# Exploring nanobody mutations against a HicA family toxin

The target is an addiction module toxin of the HicA family.

Target sequence: MGRLAGFSYKEIIKILKSFGFVFHRQAAGRHEIWFNPDTNRYTTIPNHSGDMPEGTLRAILRQAGISPDEFLERS

Starting nanobody, numbered sequentially along the chain: QLQLVESGGGLVQAGGSMRLSCAASGSGDILQSGWHRQAPGKQRELVAAIYKDYIKYDDSVKGRFTISRDNTKNTVYLQMNSLKVEDTAVYYCARNSPEPGRATTYWGQGTQVTVSS

Predicted complex (target, then binder):
């Protein structure tokens, strides 16, 4: 099981907020645009039940400019 | 596609004031809007940025410059007061859009601001 397995949408949002991300708007489907005005980066997060697929979380973090280590330190 | 038109630049004496405007047209969601400047021989640098209630300024312009936005006109302003010769540069409006697959930065054509002593 990879290092980024087992995180829910709510847990991911809590950690991203600690990095300065704020909700921007709803996009197509269950996707949300979250923006960090400090870093000028955005990321797209699906809001669904259950654990976020590890590959999806990895893509969210890459787009957000957050390393897995940085994310896990705040988890 | 987002299109940006800057206006308001020109020549001004040190200590004076000037207001830059950046009107946007076309379609697109806008995240952060801002102003950058590029002096001769220097890299383009951030001057001010605005997103909702989040505003930031380069330290060299704090207290002298004010960024603001009028959403009804889709226009961003830079009010520049107490201008110094060191503020001489080409000023560029920038806006970020969350486009599918990547964020895109749209730039204006640039407007010259020259501060004479």
């Amino acid at each position: 099981m990879g290092r980024l397995a087992g995180f829910s949408y709510k847990e991911i949002i809590k950690i991203l907020k600690s990095f300065g991300f704020v909700f921007h708007r709803q996009a197509a489907g269950r996707h949300e645009i979250w923006f960090n005005p400090d870093t000028n980066r955005y990321t797209t997060i699906p809001n669904h039940s259950g654990d976020m697929p590890e590959g999806t979380l990895r893509a969210i973090l890459r787009q957000a400019g957050i390393s897995p280590d940085e994310f896990l330190e705040r988890s | 596609q987002l299109q940006l038109v800057e206006s308001g630049g020109g020549l001004v004496q040190a200590g004076g004031s000037m207001r830059l405007s950046c009107a946007a047209s076309g379609s697109g969601d806008i995240l952060q809007s801002g102003w950058h400047r590029q002096a001769p021989g220097k890299q383009r640098e951030l001057v001010a940025a605005i997103y909702k209630d989040y505003i930031k300024y380069d330290d060299s312009v704090k207290g002298r410059f004010t960024i603001s936005r009028d959403n009804t006109k889709n226009t961003v302003y830079l009010q520049m007061n107490s201008l110094k010769v060191e503020d001489t540069a080409v000023y560029y409006c920038a806006r970020n859009s969350p486009e599918p697959g990547r964020a895109t930065t749209y730039w204006g054509q640039g407007t010259q601001v020259t501060v004479s002593s």

Every structure and effect described here comes from a computational prediction of the interface, and none is measured.

## L to A at position 31 and Y to I at position 51

Would these two mutations likely compromise the binder's hold on the target?

Result: Yes, the predicted hold is far weaker, so the starting design remains the current lead.

Binder L31, in CDR1, rests against target H24, F35 and Y42. Binder Y51, in CDR2, hydrogen bonds to target H24 and lies against H24, F35 and P37. The mutant has no reliable placement on the target. Both replacements are smaller and would probably leave this aromatic patch poorly covered, though their effects cannot be separated.

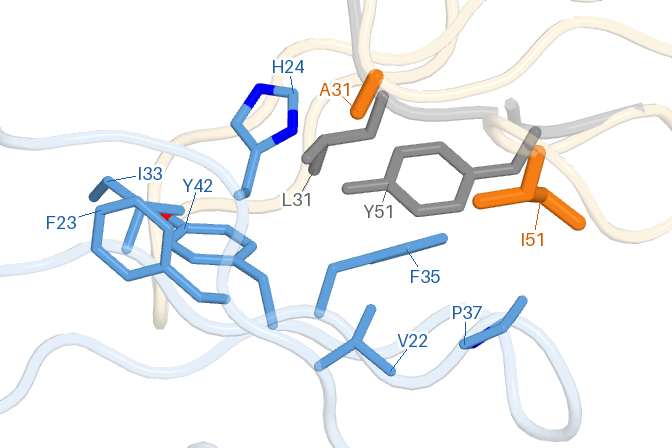
L to A at position 31 and Y to I at position 51, overlaid on the earlier pose near target H24, F35 and Y42, with old side chains gray, new ones orange and target residues blue. Dashes in these pictures mark polar contacts in a single prediction; the description keeps to bonds found in a majority of the models.

## Y to R at position 51

Is the binder improved by arginine at position 51?

Result: It appears not; predicted binding worsens sharply.

With this mutation alone, the binding arrangement becomes uncertain. Arginine can donate hydrogen bonds, but its flexible, charged side chain is probably a poor substitute for a ring seated among target H24, F35 and P37.

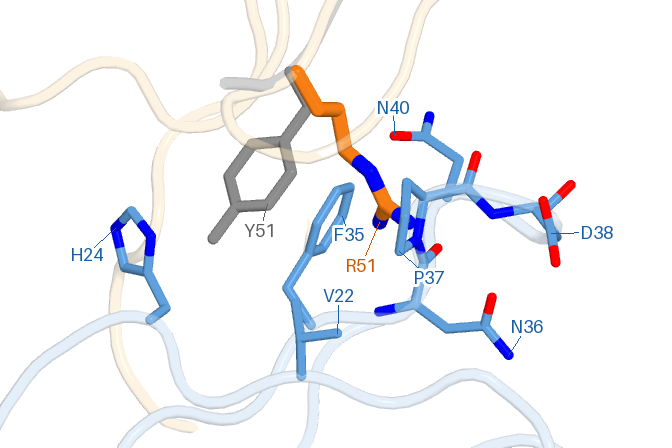
Y to R at position 51, overlaid on the earlier pose near target H24, F35 and P37.

## L to H at position 31

Is complex formation favored or disfavored by histidine at binder position 31?

Result: Strongly disfavored, according to the prediction.

Leucine offers a nonpolar surface to the rings of target H24, F35 and Y42. Histidine is flatter and more polar, which may suit that space badly. Its own contacts are unknown, because the complex cannot be modeled with confidence.

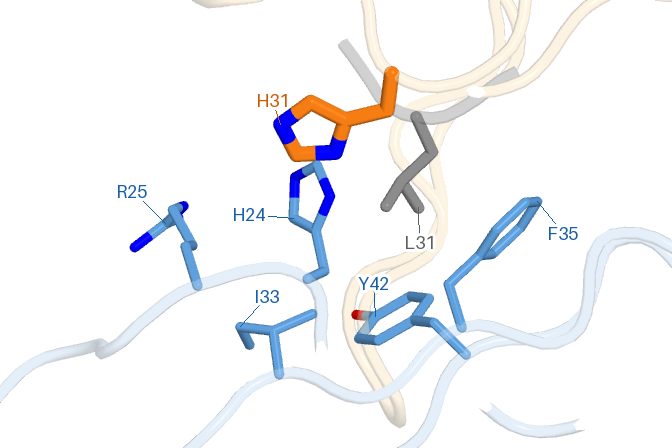
L to H at position 31, overlaid on the earlier pose near target H24, F35 and Y42.

## Q to S at position 32 and P to W at position 98

Does this pair of binder mutations help or hurt?

Result: It is predicted to hurt badly.

Binder Q32 leans on target F35 and hydrogen bonds to the backbone of P37, while binder P98, in CDR3, sits against target I33 and Y42. No dependable complex emerges for the mutant. Serine shortens the reach of one position, and tryptophan may crowd the other or reshape its loop.

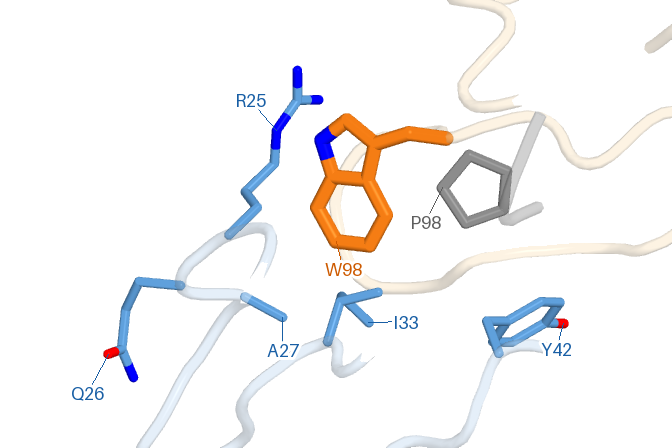
P to W at position 98, shown with target R25, I33 and Y42.

## N to H at position 96

Would histidine at position 96 likely compromise the binder's hold?

Result: Unlikely; the predicted hold stays about the same, and the current lead keeps N96.

The asparagine hydrogen bonds to target N40. Histidine bonds to the backbone of that same residue and also rests against it, so one polar contact seems to be exchanged for another of similar value.

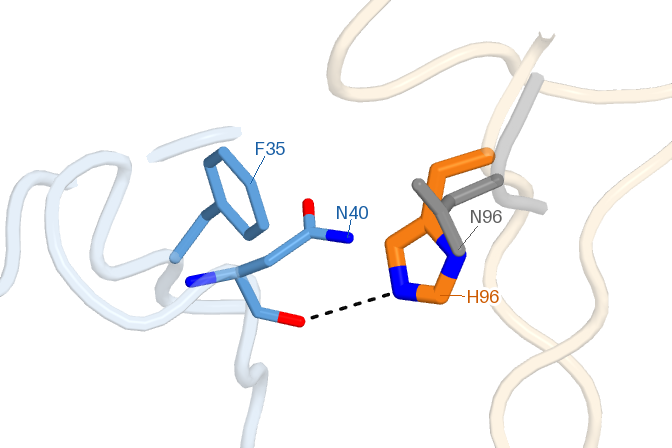
N to H at position 96, shown with target F35 and N40.

## D to T at position 29

Is the binder improved by threonine at position 29?

Result: It appears not; modeled binding is far worse.

Binder D29, in CDR1, lies against target H24 and R25, forming a hydrogen bond with the first and a salt bridge with the second. The threonine design finds no convincing position on the target. A hydroxyl can hydrogen bond but carries no negative charge to pair with arginine, a plausible reason for the drop.

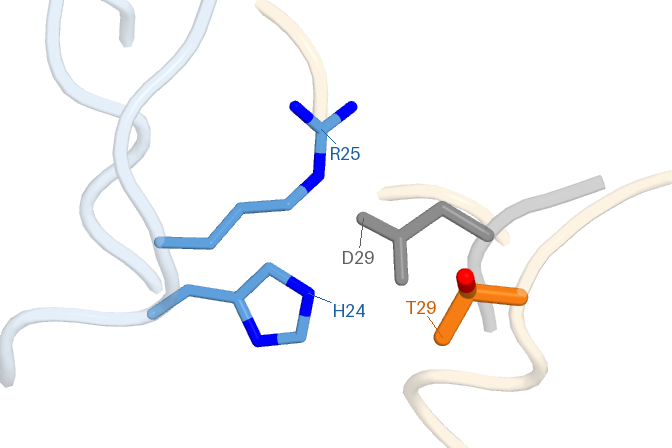
D to T at position 29, overlaid on the earlier pose near target H24 and R25.

## L to I at position 31 and Y to P at position 51

Is complex formation favored or disfavored by these two binder mutations?

Result: Heavily disfavored in the prediction.

The original residues both cover target H24 and F35, whereas the mutant's contacts are too uncertain to read. Proline removes the aromatic ring and hydroxyl while constraining the CDR2 backbone. Isoleucine stays hydrophobic but branches differently from leucine, so it may also contribute.

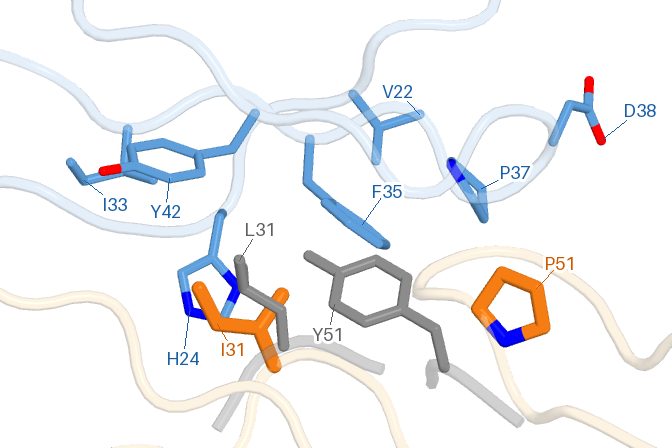
L to I at position 31 and Y to P at position 51, overlaid on the earlier pose near target H24, F35, P37 and Y42.

## Y to L at position 51 and P to L at position 98

Does leucine at both binder positions help or hurt?

Result: It hurts predicted binding severely.

The model cannot place this design reliably. Leucine at position 51 cannot reproduce tyrosine's hydrogen bond to target H24, and every design lacking that tyrosine has fared badly so far. That makes it the likelier cause, although the mutation beside target I33 and Y42 cannot be judged separately.

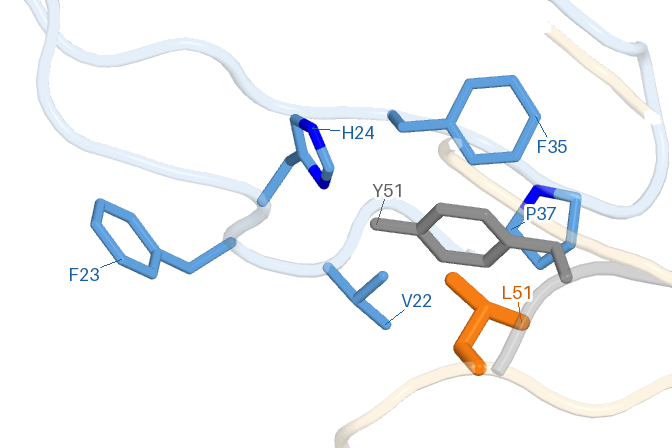
Y to L at position 51, shown with target H24, F35 and P37.

## A to I at position 103

Would isoleucine at position 103 likely compromise the binder's hold?

Result: Unlikely; the hold is predicted to tighten, and this design becomes the current lead.

Binder A103, in CDR3, contacts only target Y42. Isoleucine keeps that contact and extends to target N40 and R41. The larger hydrophobic side chain appears to cover surface that alanine's methyl group cannot reach.

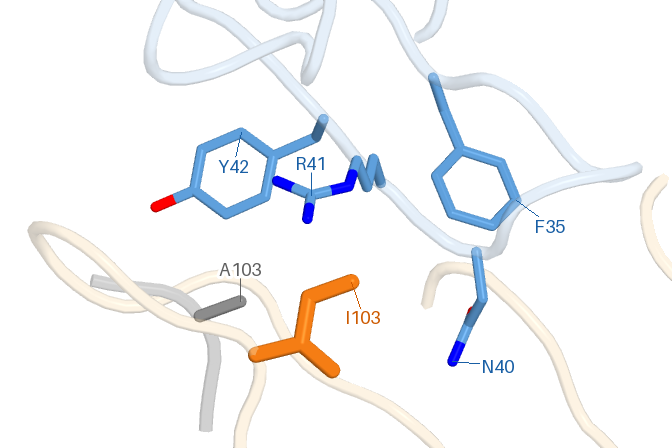
A to I at position 103, shown with target N40, R41 and Y42.

## Q to S at position 32 and I to L at position 103

Is the binder improved by this combination?

Result: It appears not; predicted binding hardly changes, and neither mutation is kept.

Binder S32 still meets target F35, but hydrogen bonds to target N40 instead of the P37 backbone. Binder L103 retains target N40 and Y42 while losing R41, and binder N96 loses its bond to target N40. These shifts may roughly balance. Since serine is tolerated here, tryptophan at position 98 looks like the larger problem in their earlier pairing.

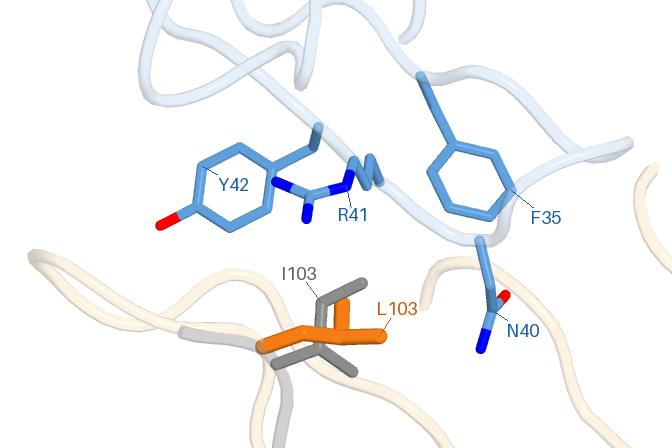
I to L at position 103, shown with target N40, R41 and Y42.

## Q to W at position 32

Is complex formation favored or disfavored by tryptophan at binder position 32?

Result: Favored in the prediction, so W32 joins I103 in the current lead.

Like glutamine, tryptophan contacts target F35 and hydrogen bonds to the P37 backbone, but it also presses against P37. Its broad indole ring probably helps by adding nonpolar surface while preserving a hydrogen bond donor. Elsewhere, binder K52 gains a bond to the backbone of target H24, and binder L31 loses contact with target Y42.

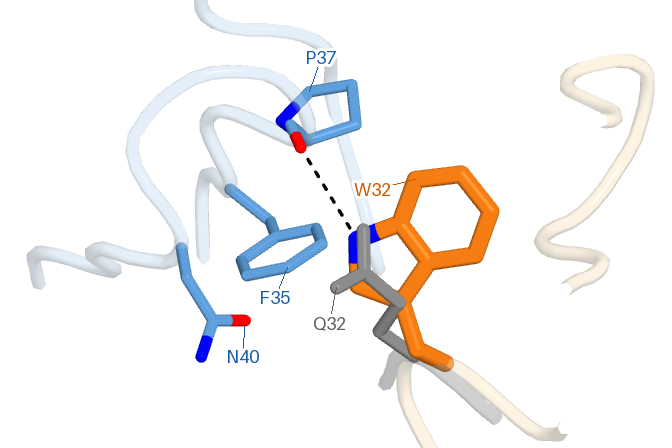
Q to W at position 32, shown with target F35, P37 and N40.

## D to N at position 29 and E to R at position 99

Does replacing these two acidic binder residues help or hurt?

Result: It is expected to hurt a great deal.

No trustworthy arrangement is predicted. Asparagine resembles aspartate in shape but cannot form the salt bridge with target R25, echoing the threonine design. Binder E99 makes a backbone hydrogen bond to target Y42, which arginine could in principle keep. Position 29 is therefore the stronger suspect, though the charge reversal could matter too.

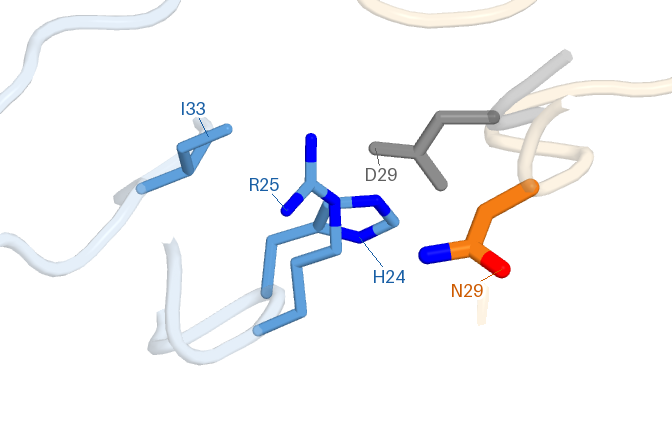
D to N at position 29, overlaid on the earlier pose near target H24, R25 and I33.

## Y to R at position 51 and G to I at position 101

Would these mutations likely compromise the binder's hold?

Result: Yes, the computed hold weakens drastically.

Binder G101 only grazes target Y42, whereas binder Y51 bonds to target H24 and covers H24 and F35. The mutant's placement is unresolved. Arginine at position 51 is already damaging on its own in the starting design, so it could explain this outcome without any effect from position 101.

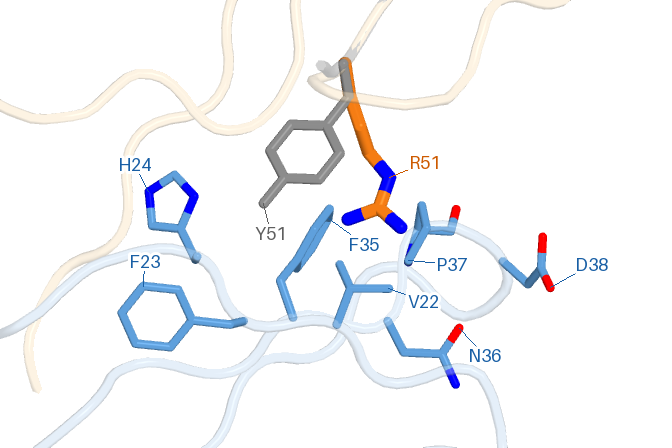
Y to R at position 51, overlaid on the earlier pose near target V22, H24, F35 and P37.

## I to V at position 30 and G to Q at position 101

Is the binder improved by valine and glutamine at these positions?

Result: It appears not; modeled binding is much the same, and the current lead stands.

Before and after the mutations, binder residue 30 just brushes target H24, and binder residue 101 has only glancing contact with target Y42. Both seem too peripheral for these replacements to matter much.

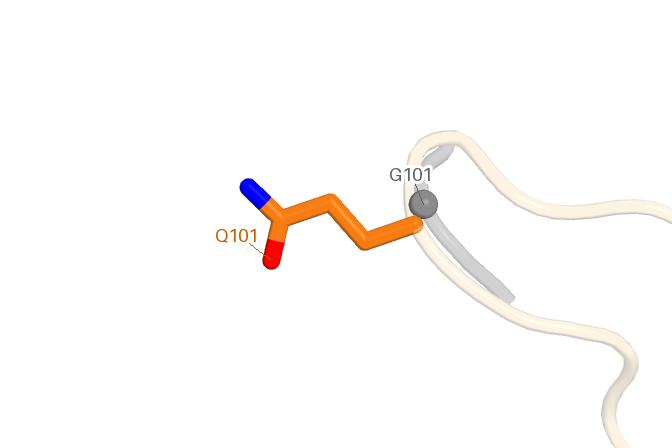
G to Q at position 101, with no target residue close enough to be drawn.

## E to I at position 99

Is complex formation favored or disfavored by isoleucine at binder position 99?

Result: Neither; predicted formation is essentially unaffected, so E99 stays.

The backbone hydrogen bond to target Y42 survives, as a main-chain contact often can when the side chain changes. Binder I103 gains contact with target F35, without evident benefit. The negative charge at position 99 seems dispensable, which further implicates position 29 in the design that replaces both acids.

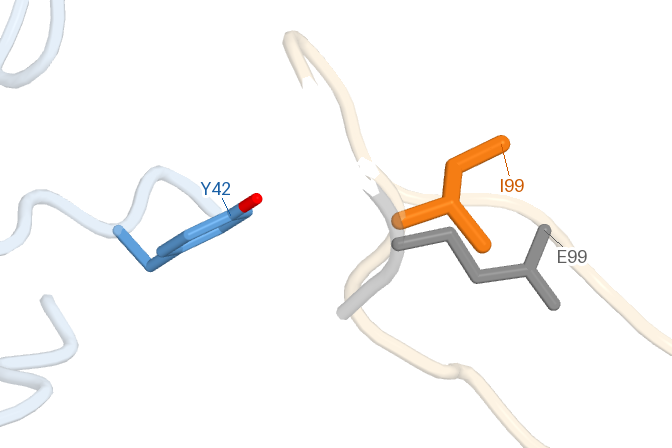
E to I at position 99, shown with target Y42.

## I to T at position 30 and P to L at position 98

Does this pair of binder mutations help or hurt?

Result: It is predicted to help, and both enter the current lead.

Going into this design, binder P98 rests only on target Y42; leucine reaches target I33 as well. Binder T30, like the isoleucine before it, scarcely meets target H24. Better hydrophobic coverage at position 98 is a plausible explanation, but neither mutation is tested alone.

The wider interface shifts too. Binder W32 gains a hydrogen bond to target N40, while binder E99 loses its backbone bond to target Y42. Binder D29 and I103 stop packing against target H24 and N40, respectively.

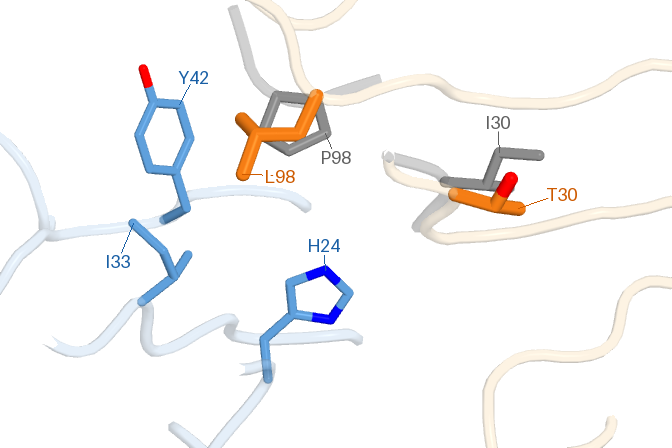
I to T at position 30 and P to L at position 98, shown with target H24, I33 and Y42.

## L to T at position 98

Would threonine at position 98 likely compromise the binder's hold?

Result: Yes, the predicted hold loosens, so the current lead keeps L98.

Threonine maintains contact with target Y42 but misses I33. Binder W32 also loses its bond to target N40, and binder Y54 its contact with target V22. In return, binder Y51 meets target P37, and binder E99 and G101 make backbone bonds to target Y42. These gains apparently fall short, suggesting that leucine's longer, nonpolar side chain fits better.

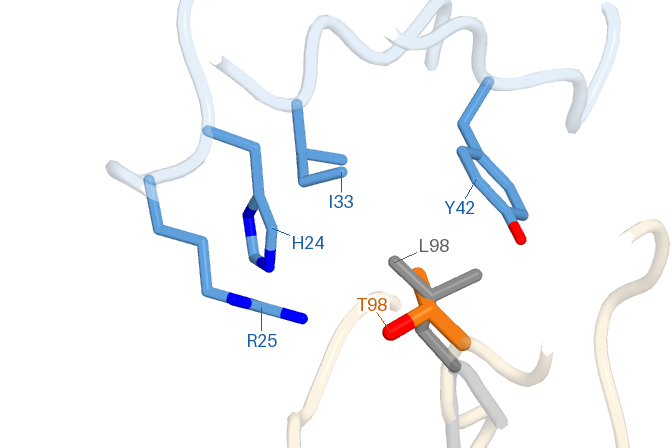
L to T at position 98, shown with target H24, R25, I33 and Y42.

## I to L at position 103

Is the binder improved by leucine at position 103 on its own?

Result: It appears not; predicted binding worsens, and I103 stays.

Isoleucine sits against target Y42, while leucine only skims target N40 and Y42. The two are the same size, so branching probably makes the difference. Leucine's neutral showing alongside binder S32, in an earlier background, suggests that this preference depends on the surrounding residues.

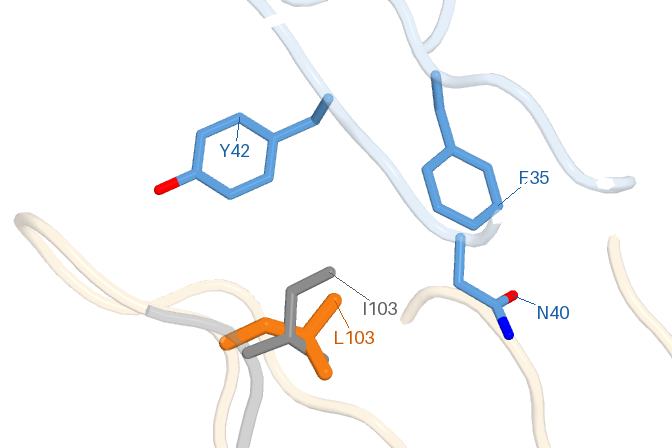
I to L at position 103, shown with target F35, N40 and Y42.

## The best design overall

The best design carries I to T at position 30, Q to W at position 32, P to L at position 98 and A to I at position 103. It is predicted to bind far better than the starting nanobody, with a confidently modeled interface.

Final sequence: QLQLVESGGGLVQAGGSMRLSCAASGSGDTLWSGWHRQAPGKQRELVAAIYKDYIKYDDSVKGRFTISRDNTKNTVYLQMNSLKVEDTAVYYCARNSLEPGRITTYWGQGTQVTVSS

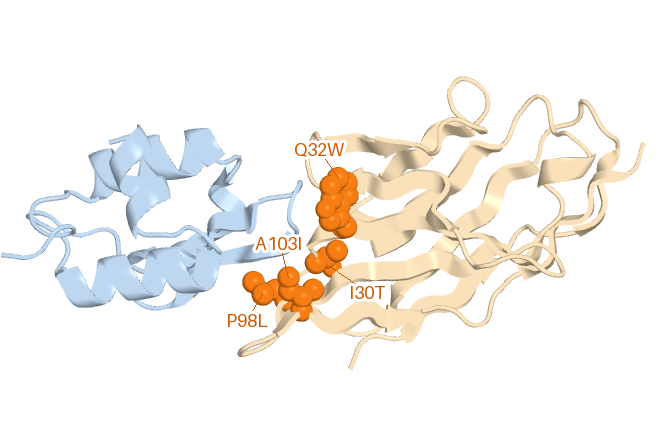
The whole final complex, with the target pale blue, the binder pale orange and side chains that differ from the start as orange spheres.

## What this target wants from a binder

The predictions favor nonpolar and aromatic coverage of target H24, I33, F35, P37 and Y42, supported by polar contacts. Three binder positions look especially sensitive. Position 29 favors aspartate, which pairs with target R25 and bonds to H24. Position 31 favors leucine against target H24 and F35, and position 51 favors tyrosine, which covers the same rings and also bonds to H24.

Around these, the predictions favor tryptophan at binder position 32 against target F35 and P37, leucine at position 98 across target I33 and Y42, and isoleucine at position 103 against target Y42. Binder K52 bonds to the target backbone at F23 and H24, and binder Y54 covers target V22 and P37, though neither is varied here. Binder positions 30, 96, 99 and 101 each tolerate at least one replacement.

The predictions argue against removing the charge from binder D29, putting histidine at position 31 or giving up Y51. At position 98, threonine seems too short or polar and tryptophan may be too bulky. At position 103, even a swap from isoleucine to leucine can weaken predicted binding.